# Substitutions in an antibody Fv against an IS4-like transposase domain protein

The target is a transposase IS4-like domain-containing protein from an unclassified Sporosarcina, possibly just one domain of it.

Target sequence: MQFLLRVRKTFRVETIRAYKPTHPYVKRNNLVSILTRKEICQYIEFVDEEGTTFHLLTNRLDLSETKILETYKNRWYIELFFKWIKQHLRVNHLFSHSPKGIWNQMFITLITFALI

Starting Fv: VH: DVQLQESGPSLVKPSQTLSLTCSVTGDSITYMPWSWIRKFPGNRLEYMGYVNSSGYPYYNPSLKSRISITRDTSKNQYYLDLNSVTTEDTATYYCANDYFVYWGQGTLVTVSA VL: DIVLTQSPATLSVTPGNSVSLSCRASQSVGKALHWYQQKSHESPRLLIKAASILDSGIPSRFSGSGSGTDFTLSINSVETEDFGMYFCQQIYTENATFGGGTKLEIK

Backbone model:
Amino acid sequence: MQFLLRVRKTFRVETIRAYKPTHPYVKRNNLVSILTRKEICQYIEFVDEEGTTFHLLTNRLDLSETKILETYKNRWYIELFFKWIKQHLRVNHLFSHSPKGIWNQMFITLITFALI
Amino acid sequence: DVQLQESGPSLVKPSQTLSLTCSVTGDSITYMPWSWIRKFPGNRLEYMGYVNSSGYPYYNPSLKSRISITRDTSKNQYYLDLNSVTTEDTATYYCANDYFVYWGQGTLVTVSA
Amino acid sequence: DIVLTQSPATLSVTPGNSVSLSCRASQSVGKALHWYQQKSHESPRLLIKAASILDSGIPSRFSGSGSGTDFTLSINSVETEDFGMYFCQQIYTENATFGGGTKLEIK
């Protein structure tokens, strides 16, 4: 099963091999092992434009730093969008209506999100 | 399924440049670092260096004045150039990914007058 | 550079017996150590990743243990196809150095 996850700073990993980062936002790019898994993983630490540090873990050893960041960034925008929808439009109430009504409401919400 | 294949001359004269190609199939070389390793007569293995997914190289300090590792992403190939060879550079040369899970079959290069 | 010292240099064993091969690092490499088998005229075959993780398709009679500086490859009940060279490699540093090897041969 493939994964790309944000982990906490305190998540325990053992460094197997460290590479010098190539992407400007990446501060650490390591192969690691995890006590609970029988596989080697890729561990990425990056700092975004706002100074927020992210700790990413993936078993996708076929991905470059840039591709990992792009994949995570795309998922992050989707998660923020749905969190914003839940907070502002009470999506649980929307799901009591027809599928057409739900899609129309989400489309208006999407336009509002894009204008922010 | 990733496969690696070394190619190049089997005989090189002293003072010349040894040039090898690794052809990679089954995955793009832009997605992980790729390395060269050699095995001398007498079964000693030496790590030579890598080129990473962005094209940045690392070289074994014992070789860094003579070695170049480069790539051509359009051909999905990466290369070893070793300058000013001597008979002590006679070895079987392997390409591998720099996680060491995929290896080529190896190619013997003899340095002889 | 991290020097890996493998011992013994040659190990003679009767098929069916168990053996242990040693790899000692000049400084700690954590668990960043691979084990390989290499038979004549073949590329190295990865057996054990990160000190103790058996690579896919490798028989369960192979196992690895250790961390830091002292590592062991164990072969439980050696079979005739197991004879050949065994190498350790540390990958902790960018210069991923190899040990000198242990030759496993029939007694």
């Amino acid at each position: 099963m493939q994964f790309l996850l944000r982990v906490r700073k305190t998540f325990r990993v053992e460094t197997i091999r460290a590479y010098k980062p190539t992407h400007p936002y990446v501060k650490r790019n390591n192969l690691v092992s995890i006590l609970t898994r029988k596989e080697i993983c890729q561990y990425i630490e990056f700092v975004d434009e706002e100074g927020t540090t992210f700790h990413l873990l993936t078993n996708r050893l076929d991905l470059s730093e840039t591709k990992i960041l792009e994949t995570y960034k795309n998922r992050w925008y989707i998660e923020l969008f749905f969190k914003w929808i839940k907070q502002h439009l009470r999506v649980n109430h929307l799901f009591s209506h027809s599928p057409k009504g739900i899609w129309n409401q989400m489309f208006i919400t999407l336009i509002t999100f894009a204008l922010i | 399924d990733v496969q690696l294949q070394e190619s190049g001359p089997s005989l090189v004269k002293p003072s010349q440049t040894l040039s090898l190609t690794c052809s990679v199939t089954g995955d793009s070389i832009t997605y992980m670092p790729w390395s060269w390793i050699r095995k001398f007569p007498g079964n000693r293995l030496e790590y030579m260096g890598y080129v990473n997914s962005s094209g940045y190289p690392y070289y074994n300090p014992s070789l860094k004045s003579r070695i170049s590792i480069t790539r051509d992403t359009s051909k999905n190939q990466y290369y070893l150039d070793l300058n000013s060879v001597t008979t002590e550079d006679t070895a079987t040369y392997y390409c591998a990914n720099d996680y060491f899970v995929y290896w080529g079959q190896g190619t013997l290069v003899t340095v002889s007058a | 550079d991290i020097v890996l010292t493998q011992s013994p240099a040659t190990l003679s064993v009767t098929p069916g017996n168990s053996v242990s091969l040693s790899c000692r690092a000049s400084q700690s490499v954590g668990k960043a150590l691979h084990w390989y088998q290499q038979k004549s005229h073949e590329s190295p075959r990865l057996l054990i990743k990160a000190a103790s993780i058996l690579d896919s398709g490798i028989p369960s009679r192979f196992s690895g243990s250790g961390s830091g500086t002292d590592f062991t490859l164990s072969i439980n009940s050696v079979e005739t196809e197991d004879f050949g060279m065994y190498f350790c490699q540390q990958i902790y540093t960018e210069n991923a150095t190899f040990g000198g090897g242990t030759k496993l041969e029939i007694k």

The site combines target strand residues, including I16, R17 and Y19, with loops around T22, I40 and D62. Numbering is sequential along each chain, and antibody residues are marked heavy or light. All structures and binding effects here are computed, not measured. Each mutant is built on and compared with the template, the best design so far.

## Heavy P33F + light E94R

Heavy P33 rests against target Y19, and light E94 has a backbone hydrogen bond with target R17. The mutant is a far poorer predicted binder, with no reliable placement on the target. Phenylalanine may crowd Y19, or the new arginine may repel R17.

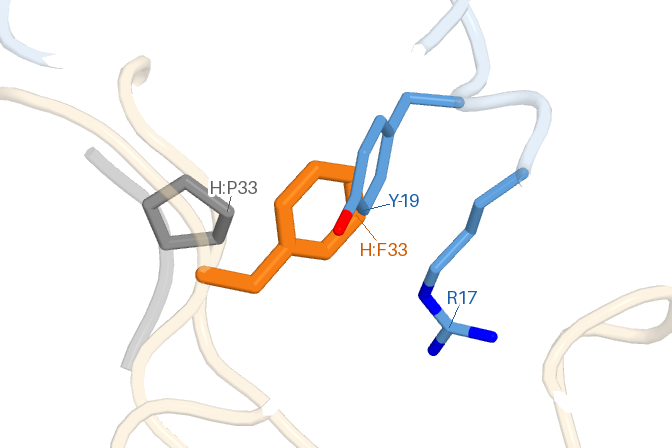
Heavy P33F overlaid on the template's pose near target R17 and Y19, with the old side chain gray, the new one orange and the target blue. Each close-up shows one of several predicted models, with close polar atoms joined by dashes; the text counts only contacts that most of the models share.

## Light A32P

Light A32 lies against target I16. Proline here makes a much poorer predicted binder that cannot be docked with confidence. Its ring restricts the backbone and removes an amide hydrogen, which may distort the loop.

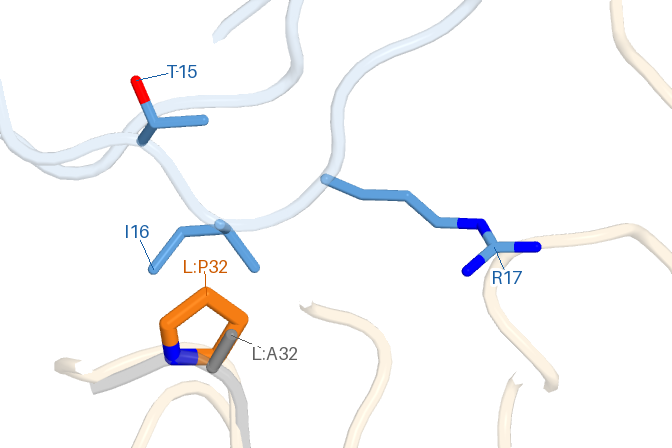
Light A32P overlaid on the template's pose, with target T15, I16 and R17.

## Heavy Y31S

Heavy Y31 leans on target D62. This mutant is a better predicted binder and becomes the template. The serine's backbone hydrogen-bonds to that of target S64, so the smaller side chain probably lets the main chains approach.

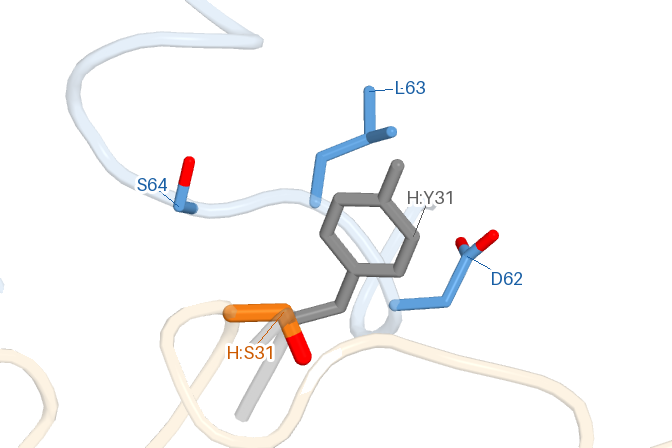
Heavy Y31S with target D62, L63 and S64.

## Heavy V101S + light A50L

Heavy V101 grazes target L61, while light A50 sits against target I16 and I40. The result is a poorer predicted binder. The serine has no lasting contact, and the leucine keeps I16 but loses I40. The Fv shifts, trading several heavy-chain contacts for others, perhaps because leucine needs more room than alanine.

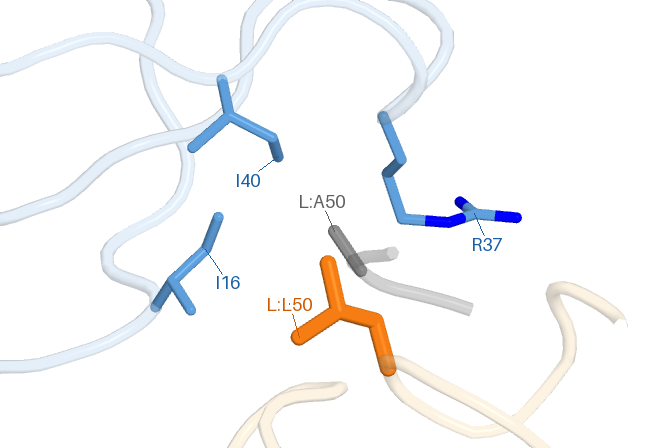
Light A50L with target I16, R37 and I40.

## Heavy D27Y + light Y92L

Heavy D27 holds a negative charge close to target D62, and light Y92 only brushes target I16. Together the substitutions give a better predicted binder, and both are kept. Heavy Y27 now packs against D62, while light L92 meets target T15 and forms a main-chain hydrogen bond with I16. Relief of charge repulsion, a closer fit to the strand, or both could explain the gain.

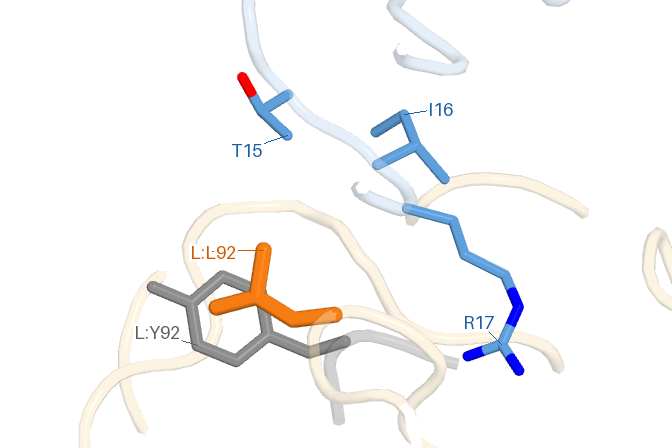
Light Y92L with target T15, I16 and R17.

## Heavy Y50H + heavy D98S

Both original residues touch target Y19. Heavy D98 also hydrogen-bonds to it and forms a salt bridge with target R17. This pair is a far poorer predicted binder, without a dependable pose. Losing the salt bridge is a likely cause, though the histidine may contribute.

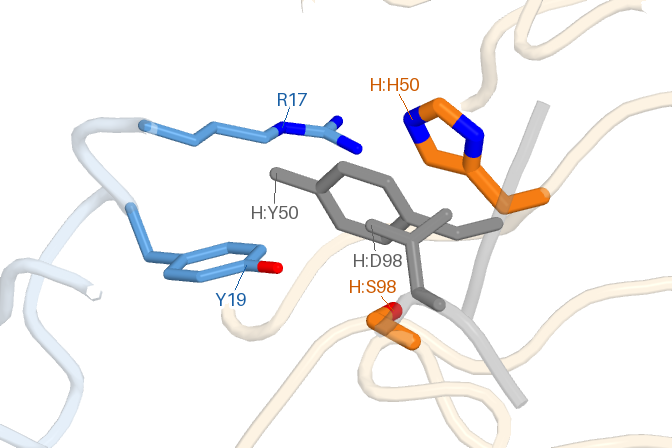
Heavy Y50H + heavy D98S with target R17 and Y19.

## Heavy Y99R + light I91Y

Heavy Y99 nestles among target Y19, L31 and L61. Light I91 covers target I16 and R17, with a backbone hydrogen bond to the latter. A much poorer predicted binder results, and its position is uncertain. Arginine probably suits the hydrophobic patch badly, and tyrosine may be too large beside the strand.

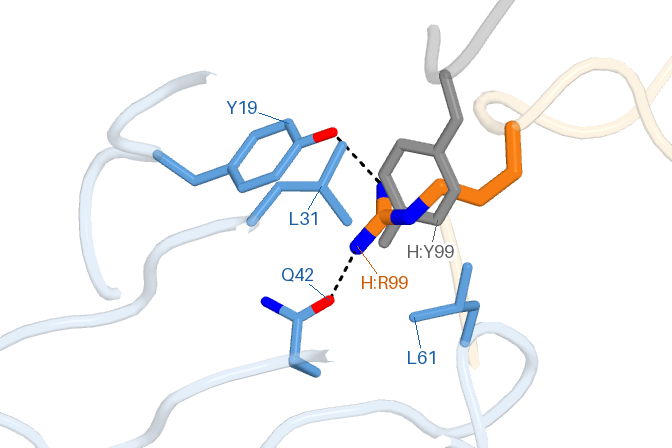
Heavy Y99R with target Y19, L31, Q42 and L61.

## Light A32Y + light T93E

Light A32 contacts target I16, and light T93 makes a backbone hydrogen bond with target R17. The mutant is a far poorer predicted binder, with no clear binding mode. Glutamate might seem a good partner for R17, but any attraction could be outweighed by forcing a ring into alanine's space.

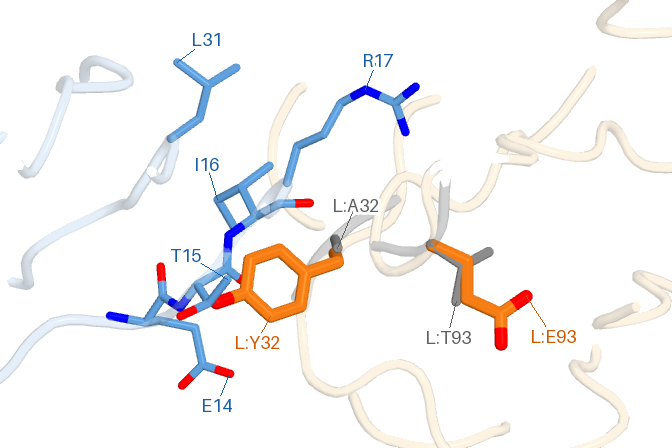
Light A32Y + light T93E overlaid on the template's pose, with target E14, T15, I16, R17 and L31.

## Heavy S53Q + light A32Q

Heavy S53 has no consistent target contact, whereas light A32 meets target I16. With both glutamines, the Fv is a much poorer predicted binder and lacks a trustworthy pose. Three different replacements of light A32 now share this outcome, suggesting a tight space, although only proline is tested alone.

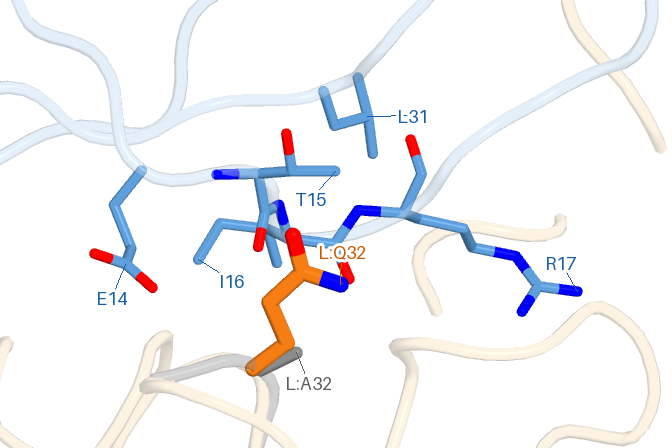
Light A32Q overlaid on the template's pose, with target E14, T15, I16, R17 and L31.

## Heavy V101D + light A96V

In this template heavy V101 makes no stable target contact, and light A96 just reaches target R17. The combination is a better predicted binder and is carried forward. Neither new residue touches the target more than before. Elsewhere, heavy S53 gains a hydrogen bond to target T22, while some heavy-chain contacts with target R17 and Y19 disappear. These changes do not clearly explain the improvement.

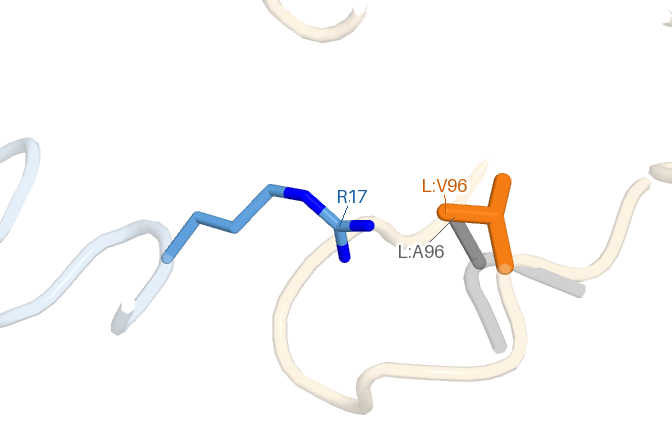
Light A96V with target R17.

## Heavy S54M + light A50I

Heavy S54 touches target T22, and light A50 fits against target I16 and I40. Enlarging both yields a far poorer predicted binder that cannot be placed reliably. Crowding at light 50 would agree with the earlier leucine mutant, but neither mutant isolates that position.

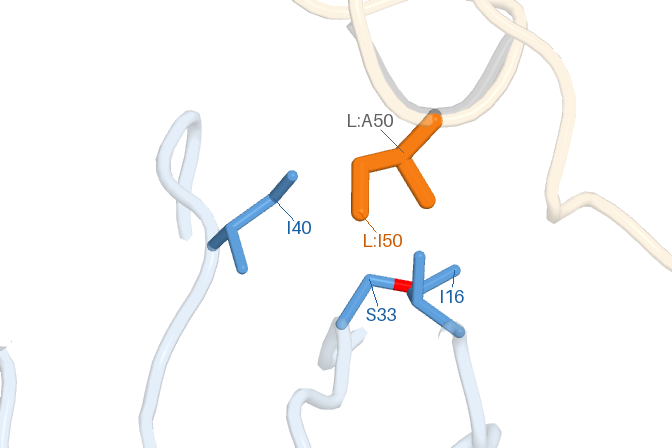
Light A50I overlaid on the template's pose, with target I16, S33 and I40.

## Heavy P33A + light L92V

Heavy P33 sits against target Y19, while light L92 by now only skims target T15 and I16. This mutant is a much poorer predicted binder, with no convincing pose. Both larger and smaller replacements of heavy P33 accompany losses, so proline's shape or rigidity may matter, though each comes with a second substitution.

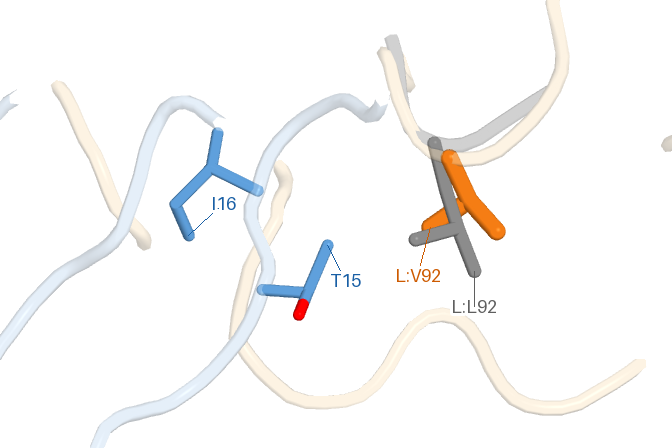
Light L92V overlaid on the template's pose, with target T15 and I16.

## Heavy S54N

Heavy S54 rests on target T22. The mutant is a roughly equivalent predicted binder, so the template keeps serine. Asparagine retains the contact and adds a hydrogen bond to the T22 backbone, whose benefit may be offset by the cost of shedding water.

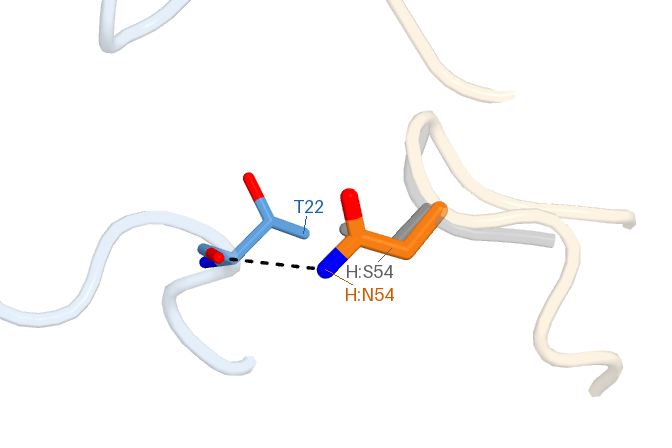
Heavy S54N with target T22.

## Heavy D98Y

Heavy D98 pairs its charge with target R17 and both touches and hydrogen-bonds to target Y19. Tyrosine alone makes a far poorer predicted binder, whose placement is unresolved. Together with the earlier serine mutant, this suggests that the position needs a compact, negatively charged side chain.

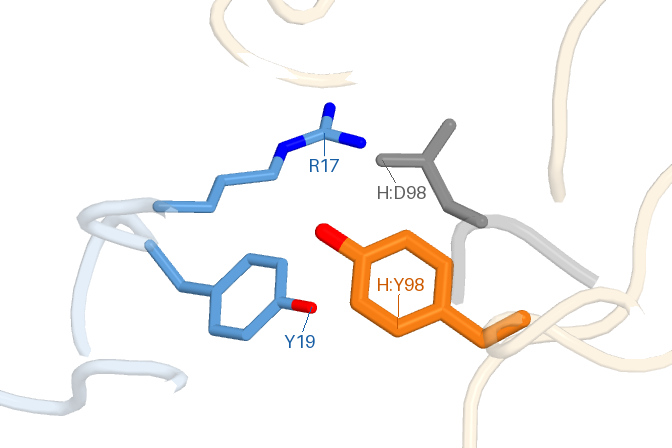
Heavy D98Y with target R17 and Y19.

## Light I91Q + light L92M

Light I91 lies across target I16 and R17, and light L92 lightly touches target T15 and I16. The outcome is a much poorer predicted binder. Glutamine still meets R17 but loses I16, and its backbone hydrogen bond moves from R17 to target A18. Methionine packs against T15. The heavy chain gains some contacts, but heavy Y27 and M32 leave target D62. Losing hydrophobic contact with I16 may unsettle the wider interface.

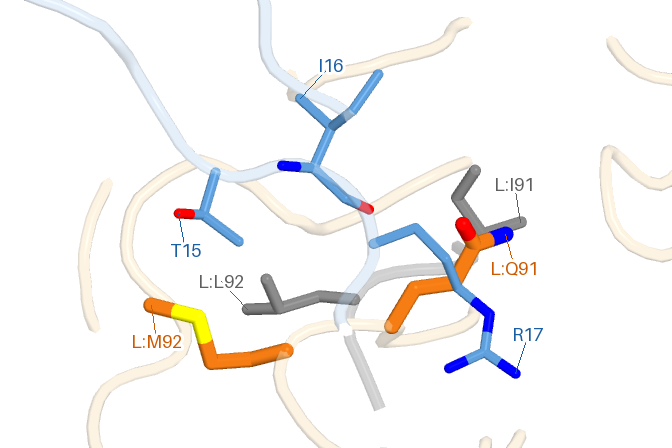
Light I91Q + light L92M with target T15, I16 and R17.

## The final design and what the predictions favor

The best design carries heavy D27Y + Y31S + V101D and light Y92L + A96V. It is a far better predicted binder than the starting Fv, with a confidently modelled interface.

Final Fv: VH: DVQLQESGPSLVKPSQTLSLTCSVTGYSITSMPWSWIRKFPGNRLEYMGYVNSSGYPYYNPSLKSRISITRDTSKNQYYLDLNSVTTEDTATYYCANDYFDYWGQGTLVTVSA VL: DIVLTQSPATLSVTPGNSVSLSCRASQSVGKALHWYQQKSHESPRLLIKAASILDSGIPSRFSGSGSGTDFTLSINSVETEDFGMYFCQQILTENVTFGGGTKLEIK

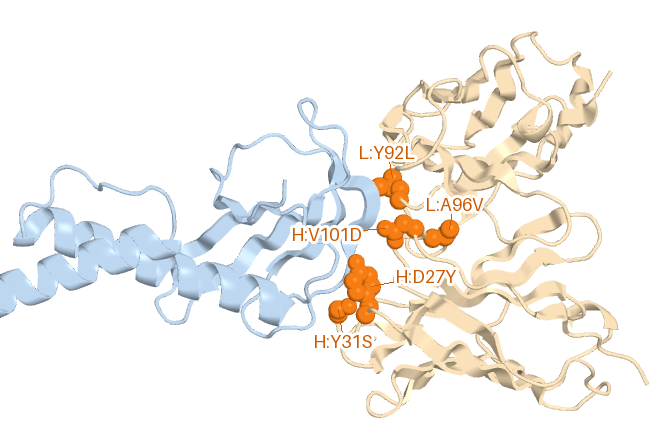
The final complex, with the target pale blue, the Fv pale orange and side chains that differ from the start as orange spheres.

The predictions favor an interface centered on target I16, R17 and Y19. Aspartate at heavy 98 engages R17 and Y19, with proline at heavy 33 and tyrosine at heavy 99 also against Y19. Small alanines at light 32 and 50 and a hydrophobic isoleucine at light 91 surround I16, while light 91, 93 and 94 make backbone hydrogen bonds with R17.

Near target D62, the predictions favor a small serine at heavy 31 and, on paired evidence, tyrosine over aspartate at heavy 27. Heavy 54 accepts serine or asparagine beside target T22. The clearest things to avoid are replacing heavy D98 and putting proline at light 32. The paired mutants also argue against bulk at light 32 or 50, replacing heavy P33, a positive charge at heavy 99, and a polar or aromatic residue at light 91.